Our target is a type II toxin-antitoxin system toxin of the RelE/ParE family, from Holophagaceae: MATLKILFTDRALREMREILGFIAQDNPGAASDLAEQIMKSLDNKARFPKSGRRIPEAPDHPARELILPPCRIFYSMNEKALHVLGLIRSEQQFLLSRLGH

Our starting binder is a nanobody of 124 residues: QVKLEESGGGLVQAGGSLRLSCAASERSLSRYAMAWFRQAPGAEREFVAVIRGSDRSTYYADSVKGRFTISRDNAKVTVYLQMNNLKREDTAVYFCAVTKFDFFLYIDQTYDYWGQGTQVTVSS

Folding the sequences together gives this model.
């Protein structure tokens, strides 16, 4: 029982589908590889939720980030679950509103 | 619009077998991943097995590996779950679910359409 349940916000689901779907149009293999890496990294954070870094743009926010190029993945946790809040490509501008939904 | 209809549940003694079926109403779902989830009373819904839409690869929860087999009939857009060597812990409502997304298939939030569920009860 060392692993938190992973839950996605609606925003995070849409962002994942958009990014992976976009990559898959030109390179399905790259999309598959990235998705596998995302899943493995999230499983790791579900076991070790405090191992992610604080978000540099919002250091006082309890959410954390997982850097998995080309993506930045934002998550928070409580005692029951790890919540994936959003996902952007690394070159995209961070917006604080992304964390509140 | 989209309907998923599960069947094959019932009461079975421990060590026995059941075969669940789930038929999709739309042939447009032939490329979707098709999965089984289950929910015991008072518990959260958990992943059981999936057959991936793109390449038909299969994945299983650790608790059912070696005992359960997922398969599909693309012509009928039907997924099956063969459940062998059933244990009391397998007692649950079993749900069929489908998604056109090809990733994160263990996570129930990725699934677009859900069946109503079929009860499996394993007696000792």
């Amino acid at each position: 029982m060392a692993t938190l349940k992973i839950l996605f916000t609606d925003r995070a689901l849409r962002e994942m589908r958009e990014i992976l779907g976009f990559i898959a149009q030109d390179n399905p293999g790259a999309a598959s590889d990235l998705a596998e890496q995302i899943m493995k990294s999230l499983d790791n954070k579900a076991r070790f939720p405090k191992s992610g870094r604080r978000i540099p743009e919002a250091p006082d926010h309890p959410a954390r980030e997982l850097i998995l190029p080309p993506c930045r993945i934002f998550y928070s946790m409580n005692e029951k679950a790890l919540h994936v809040l959003g996902l952007i490509r690394s070159e995209q501008q961070f917006l604080l509103s992304r964390l509140g939904h | 619009q989209v309907k998923l209809e599960e069947s094959g549940g019932g009461l079975v003694q421990a060590g026995g077998s059941l075969r669940l079926s789930c038929a999709a109403s739309e042939r447009s779902l032939s490329r979707y991943a098709m999965a089984w989830f289950r929910q015991a009373p008072g518990a959260e819904r958990e992943f059981v097995a999936v057959i991936r839409g793109s390449d038909r690869s299969t994945y299983y929860a650790d608790s059912v590996k070696g005992r359960f087999t997922i398969s599909r009939d693309n012509a009928k857009v039907t997924v099956y779950l063969q459940m062998n060597n059933l244990k009391r812990e397998d007692t649950a409502v079993y749900f069929c679910a489908v998604t056109k997304f090809d990733f994160f298939l263990y996570i129930d939030q990725t699934y677009d359409y859900w069946g109503q569920g079929t009860q499996v009860t394993v007696s000792s």

The site spans the target's helices and a neighbouring strand. Every structure is computed, and every effect I report rests on a model's assessment of the interface, not on a measurement. Numbering runs sequentially along each chain, with no antibody scheme.

The binder works mostly through its CDR3 loop. Its Phe101, Phe103, Phe104 and Tyr106 lie against a helical surface that includes target Met16, Leu20, Ala35 and Met39, while its Thr110 and Asp112 engage target Arg17. Along the strand, binder Ile107 and Gln109 meet target Phe8, and framework Glu44 pairs with target Lys5. Each candidate is built from the best design so far, which I call the working design.

We begin with F103Y and Q109R. In terms of predicted binding, the pair is a step backward from the starting design. Binder Phe103 sits among target Leu20, Ala31, Ser32 and Ala35, and binder Gln109 hydrogen bonds to the backbone of target Phe8. An added hydroxyl or a new charge could disturb these fits, but the candidate has no reliable pose to tell us which.

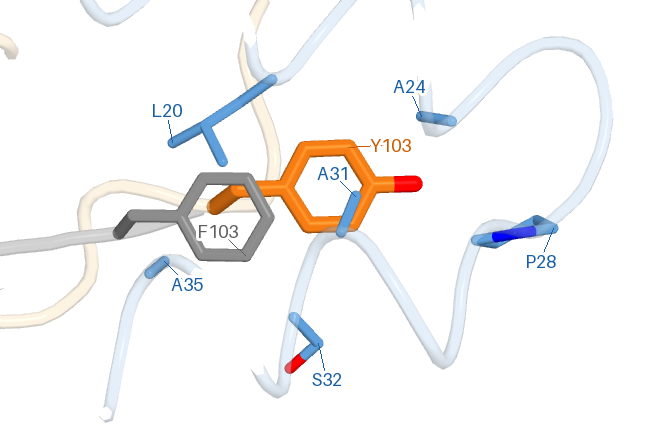
F103Y near target Leu20, Ala31, Ser32 and Ala35, with the old side chain gray, the new one orange and target residues blue. The close-ups each come from a single predicted structure, whose polar contacts are dashed; only those that persist from model to model count as bonds in the text.

When F101L and D112V are introduced into the working design, predicted binding declines sharply. Both original residues hold target Arg17, Phe101 by packing and Asp112 by a salt bridge. The new arrangement is uncertain, but valine cannot supply the negative charge, and leucine lacks the flat ring.

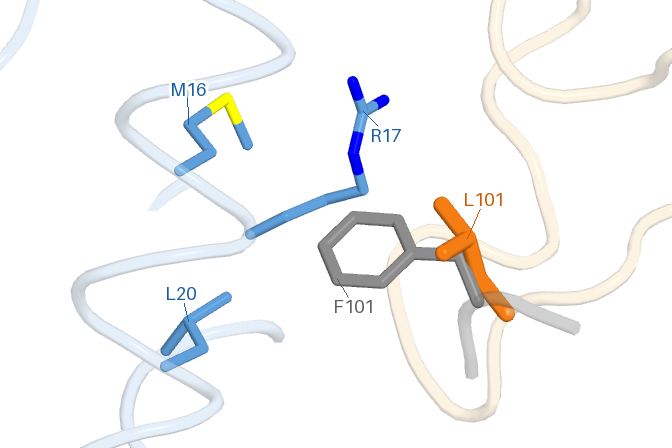
F101L beside target Met16, Arg17 and Leu20.

Next come F104M and D112W. Judged against the working design, this candidate's modelled hold is far looser. Binder Phe104 rests against target Met16, Leu20, Ile38 and Met39. Methionine keeps the nonpolar character, while tryptophan gives up the charge that pairs with target Arg17. I suspect the salt bridge, though paired changes and an unreliable pose leave that open.

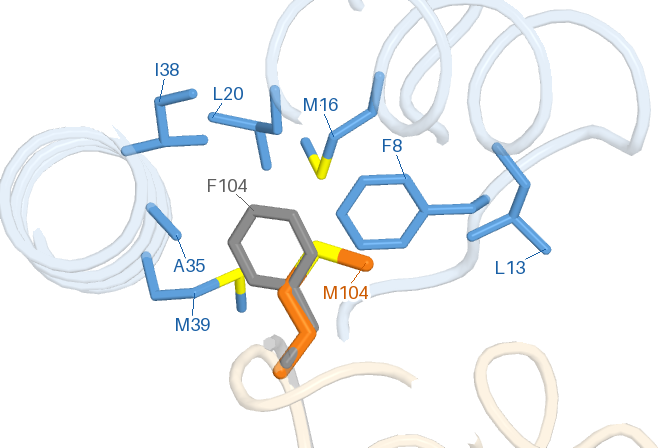
F104M among target Met16, Leu20, Ile38 and Met39.

With F104Q and T110Q, predicted binding is essentially unaffected. Binder Gln104 lets go of target Leu20 and Ile38, keeps Met16 and Met39, and hydrogen bonds to the backbone of Ala35. Binder Gln110 retains the backbone bond to target Arg17 and adds hydrogen bonding through its side chain, while binder Ile107 slips off target Phe8. Gains and losses may cancel, and we stay with the starting design.

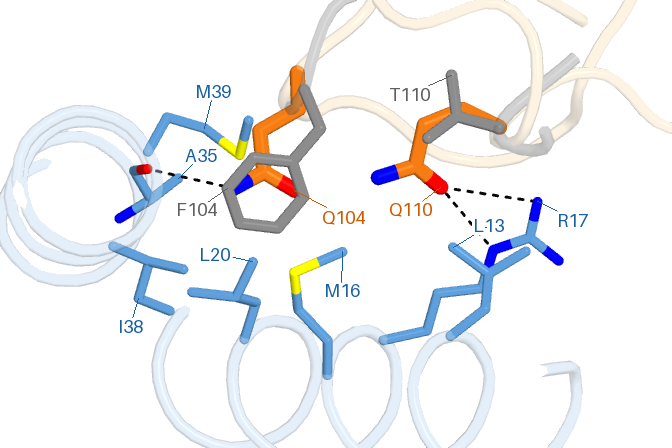
F104Q and T110Q with target Met16, Arg17, Ala35 and Met39.

Now take T99I with Q109I, which in computed binding is a large step backward. Binder Thr99 only grazes target Arg17, whereas Gln109 lies along target Leu7 and Phe8 and bonds to the strand's backbone. Isoleucine's side chain cannot hydrogen bond, a plausible cost, but the model cannot place this candidate with confidence.

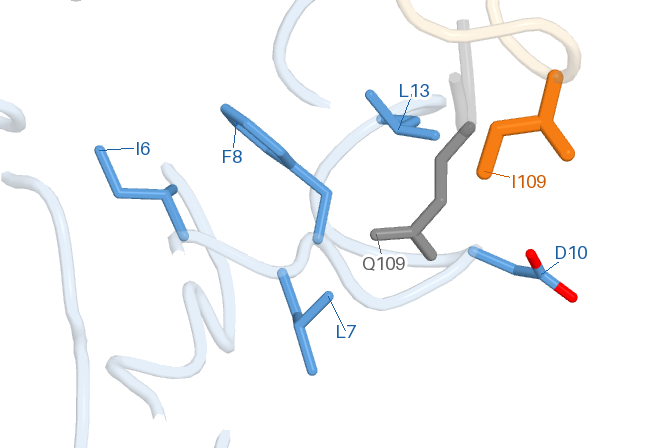
Q109I beside target Ile6, Leu7, Phe8 and Leu13.

When F103L and I107P go in together, predicted binding declines. Leucine removes the ring that lies over target Ala31 and Ala35. Proline replaces a side chain that touches target Phe8, and it also restricts the loop's backbone. Either could matter, and no dependable structure separates them.

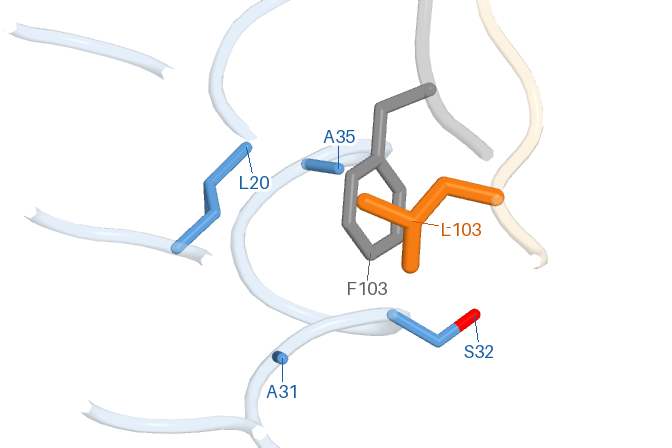
F103L against target Leu20, Ala31, Ser32 and Ala35.

With T99Y and Q109V, the expected hold on the target is much looser. Tyrosine adds bulk where threonine merely brushes target Arg17, and valine removes the amide that bonds to target Phe8. The new contacts are unresolved, and since both positions change again, we cannot divide the blame.

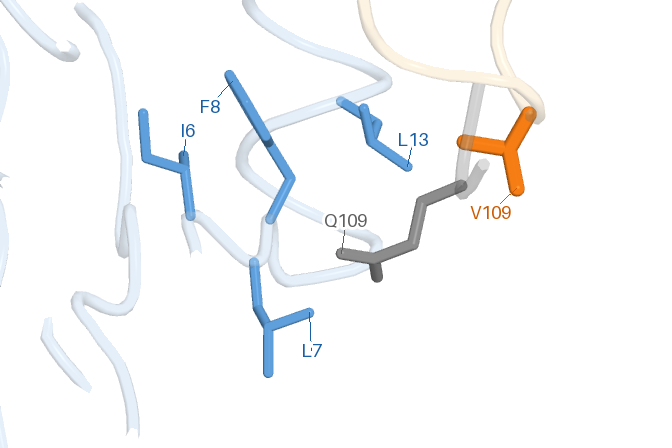
Q109V near target Ile6, Leu7, Phe8 and Leu13.

As for T99N with L105F, predicted binding improves. Binder Leu105 has no steady target contact, but Phe105 reaches target Met16, Leu20, Ala35 and Met39. The loop shares out its work differently: binder Phe104 releases target Met16, Leu20 and Ile38, and binder Ile107 gains target Ile6. Asn99 makes no lasting contact where threonine skimmed target Arg17. The new ring on a nonpolar surface is the likelier explanation, although Asn99 could help shape the loop. Both changes enter the working design.

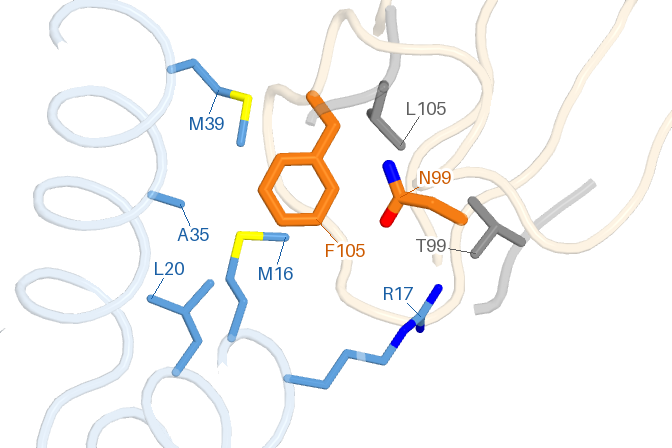
L105F and T99N with target Met16, Arg17, Leu20, Ala35 and Met39.

Our next candidate carries Y106L and I107W. In predicted binding, it is neither a gain nor a loss. Leu106 touches target Met39 as the tyrosine does. Trp107 keeps isoleucine's contacts with target Ile6, Phe8 and Met39 and extends to Leu42, and binder Phe101 picks up target Met16. There seems to be room for a larger nonpolar residue at 107, but neither change is kept.

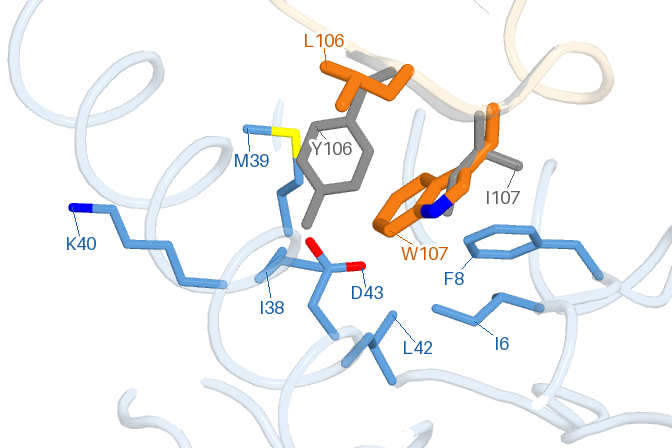
I107W and Y106L with target Ile6, Phe8, Met39 and Leu42.

When Y106L alone is introduced into the working design, predicted binding declines. Tyrosine lies against target Met39, and the smaller leucine may cover it less well, though its placement is uncertain. Comparison with the previous candidate suggests that Trp107 offsets a cost there.

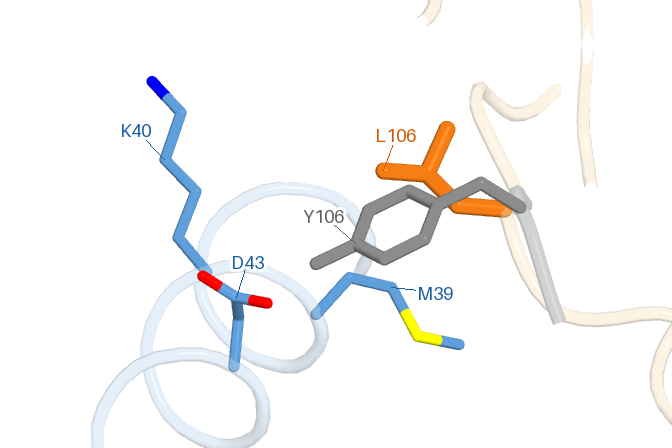
Y106L near target Met39, Lys40 and Asp43.

Consider F103W with Y106F. Judged against the working design, the modelled hold is far looser. Tryptophan may be too bulky for the surface around target Ala31 and Ala35, while phenylalanine removes the hydroxyl from the ring beside target Met39. No trustworthy pose emerges, but staying aromatic at both positions is apparently not enough.

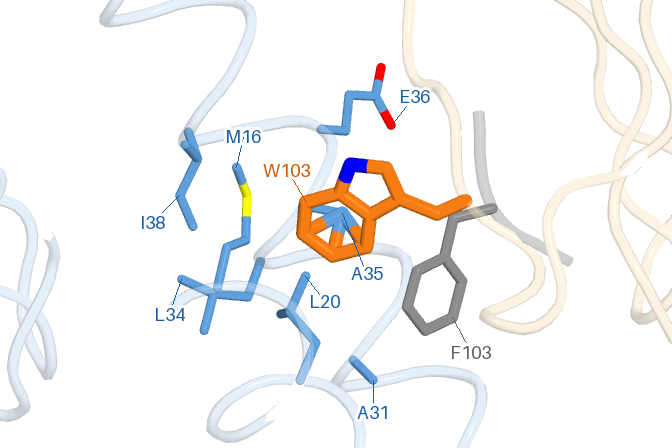
F103W among target Leu20, Ala31, Leu34 and Ala35.

In the case of F101W and T110K, predicted binding suffers badly. In the working design, Phe101 leans on target Arg17, and Thr110 lightly touches target Leu13, Met16 and Arg17. A larger ring could crowd that arginine, and lysine could repel it. Both are inferences, since the candidate does not settle convincingly on the target.

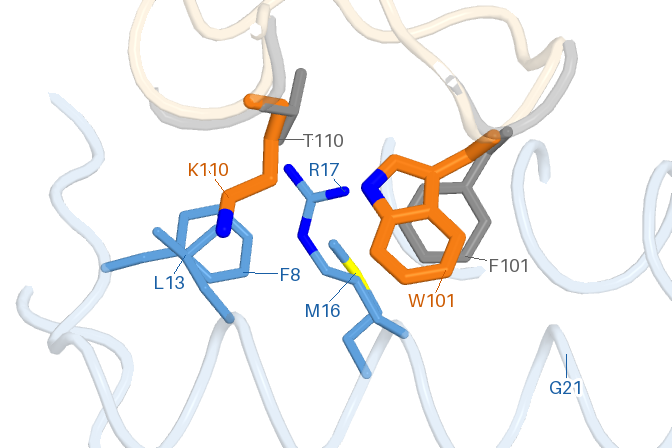
F101W and T110K, laid onto the earlier design's pose, near target Leu13, Met16, Arg17 and Gly21.

Now we have Q109I by itself. In predicted binding, it is a large step backward. Glutamine contacts target Leu7, Phe8 and Leu13 and hydrogen bonds to the Phe8 backbone. Although the new pose is unreliable, this time the loss belongs to a single change. The strand probably needs a polar partner that a branched hydrocarbon cannot provide, which also fits the earlier isoleucine and valine candidates.

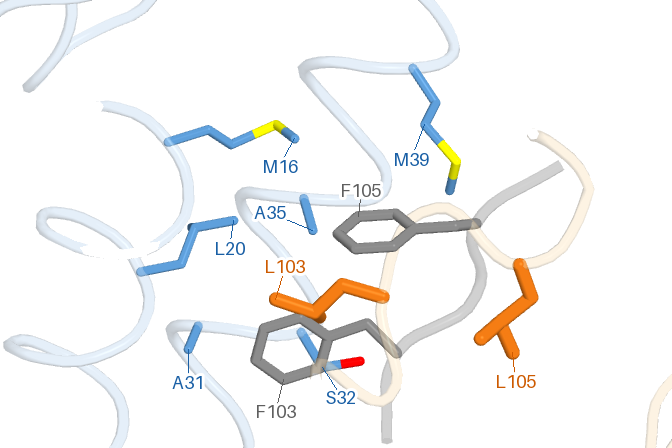
F103L and F105L with target Met16, Leu20, Ala35 and Met39.

That order needs a correction: F103L with F105L comes just before Q109I alone, and it is built on the same working design. When this pair is introduced, predicted binding declines. Binder Phe103 and Phe105 together cover the target from Ala31 and Ser32 across Leu20 and Ala35 to Met16 and Met39. Leucines offer less surface, which may explain the loss, though their contacts cannot be established. Neither this pair nor the Q109I that follows it is kept.

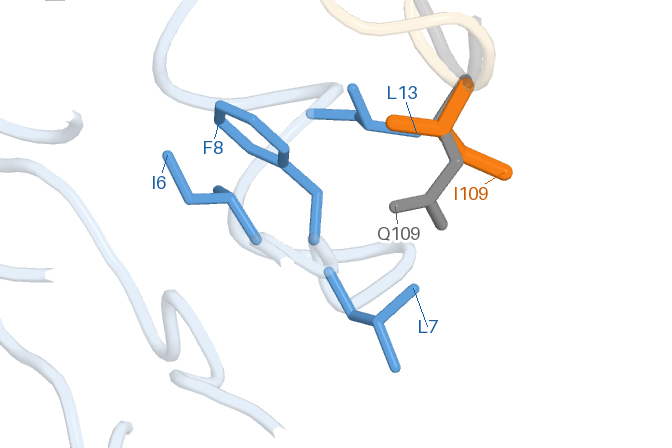
Q109I, laid onto the earlier design's pose, beside target Ile6, Leu7, Phe8 and Leu13.

With I107R, the computed hold is far looser than the working design's. Isoleucine sits among target Ile6, Phe8 and Met39, where strand meets helix. We have no reliable placement for arginine, but burying a charge there should be costly. Since tryptophan is accommodated, polarity is a likelier problem than size.

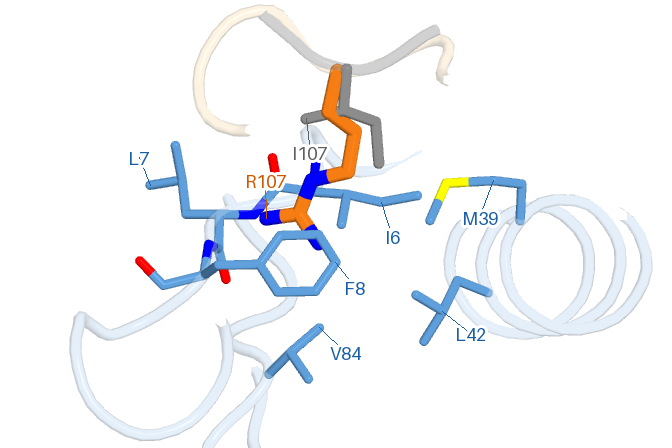
I107R, laid onto the earlier design's pose, among target Ile6, Phe8, Met39 and Leu42.

On the matter of F103K, predicted binding suffers heavily. The ring's partners, target Leu20, Ala31, Ser32 and Ala35, offer no negative charge to reward lysine. The resulting pose is uncertain, but the outcome suggests that this patch prefers a flat nonpolar face to a flexible charged chain.

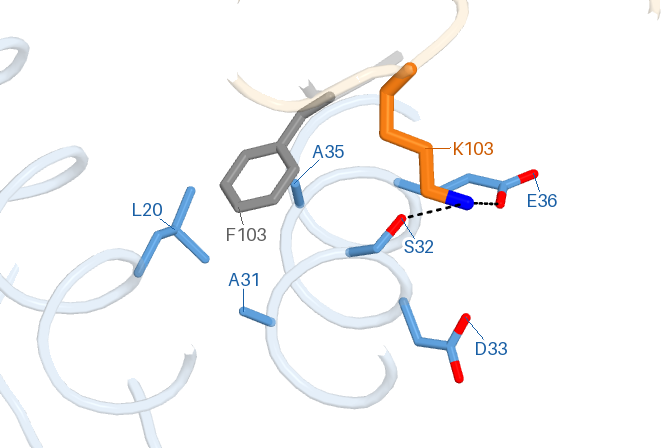
F103K near target Leu20, Ala31, Ser32 and Ala35.

Next we combine F101M and Y106L. In terms of predicted binding, this is an improvement over the working design. Where Phe101 now packs only against target Arg17, Met101 reaches both Arg17 and Leu20, and Leu106 preserves the contact with target Met39. Because Y106L alone is a loss, methionine makes the difference in this background, perhaps by flexing to follow the helix surface. We carry both changes forward.

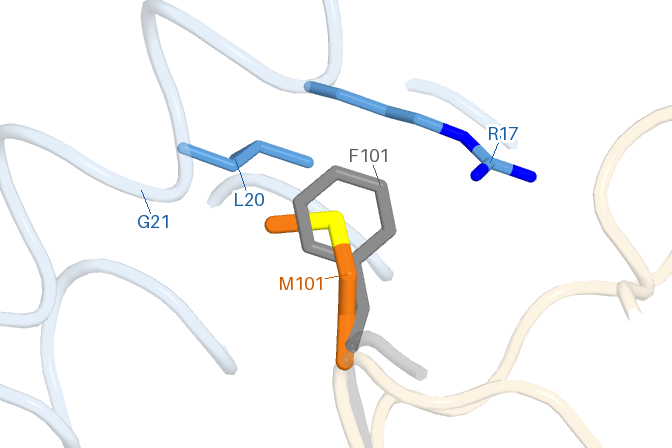
F101M beside target Arg17, Leu20 and Gly21.

When F104L is introduced into that working design, predicted binding improves. Phe104 by now only skims target Glu36 and Met39, while Leu104 settles against Glu36, presumably along its carbon atoms. With binder Phe105 covering the nonpolar patch, a smaller neighbour may simply fit better. This change is kept.

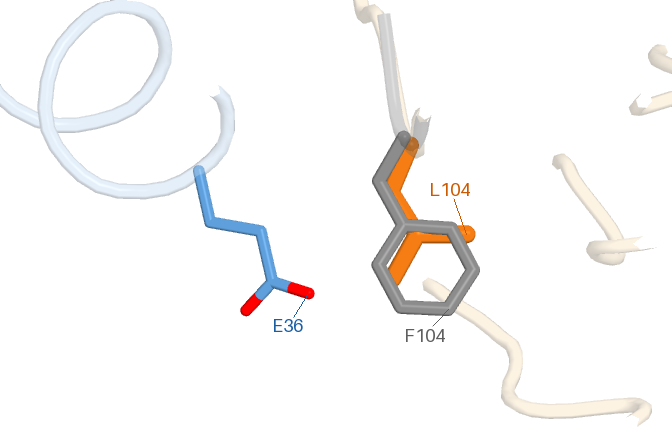
F104L next to target Glu36.

Now take R52K, in CDR2, together with F103L. Judged against the working design, the predicted hold is far looser. Binder Arg52 hydrogen bonds to target Ser32, which lysine scarcely reaches. Leu103 keeps target Leu20, Ser32 and Ala35 but loses Ala31. Farther away, target Lys5 gains a salt bridge with binder Glu44 but loses its bonds to binder Arg45 and Asp108. The binder may have shifted as a whole, and neither change can be singled out or is kept.

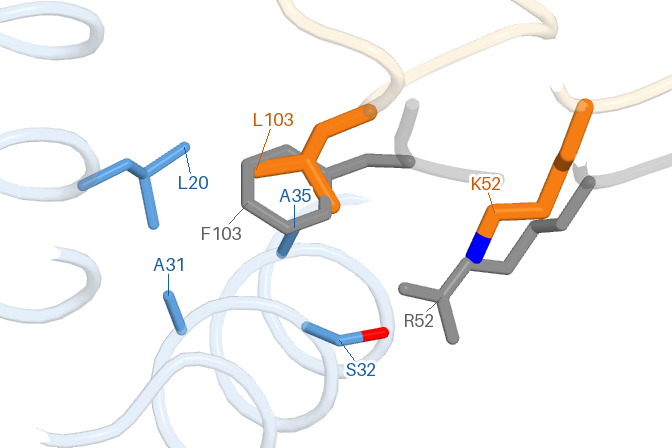
F103L and R52K with target Leu20, Ala31, Ser32 and Ala35.

The best design overall carries T99N, F101M, F104L, L105F and Y106L. Its modelled interface is confident, and its predicted binding is far better than at the start.

Here is its sequence: QVKLEESGGGLVQAGGSLRLSCAASERSLSRYAMAWFRQAPGAEREFVAVIRGSDRSTYYADSVKGRFTISRDNAKVTVYLQMNNLKREDTAVYFCAVNKMDFLFLIDQTYDYWGQGTQVTVSS

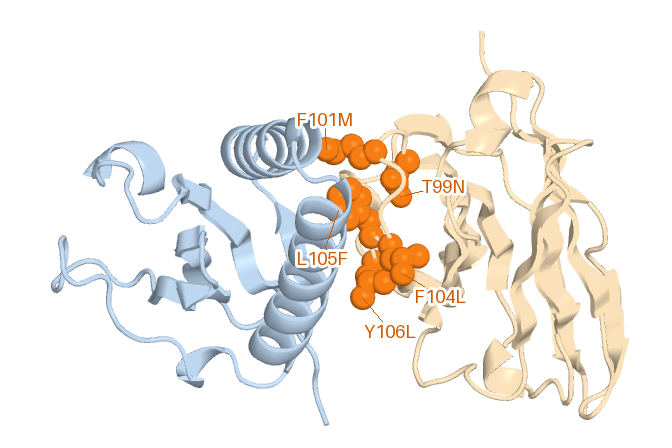
The whole final complex, with the target pale blue, the binder pale orange and side chains that differ from the start as orange spheres.

So what does this target want from a binder? On the helices, the predictions favor a nonpolar CDR3 surface: Phe103 over target Leu20, Ala31, Ser32 and Ala35, and Phe105 over target Met16, Leu20 and Met39. Around those rings they favor a flexible Met101 and a compact Leu104, with Leu106 acceptable alongside Met101. Binder position 107 appears to need a hydrophobic side chain for target Ile6, Phe8 and Met39.

The predictions also favor keeping the polar anchors, most clearly binder Gln109 on the backbone of target Phe8. Binder Asp112 on target Arg17 and binder Arg52 on target Ser32 look valuable too, though that evidence comes from paired changes. The final model also ties the backbone of binder Thr110 to target Arg17, and binder Asp108 and the Arg45 backbone to target Lys5.

What the predictions advise against is a positive charge at binder 103 or 107, a branched nonpolar residue at 109, or giving up the acid at 112. Every candidate that replaces Phe103 fares worse, so that ring is best left in place.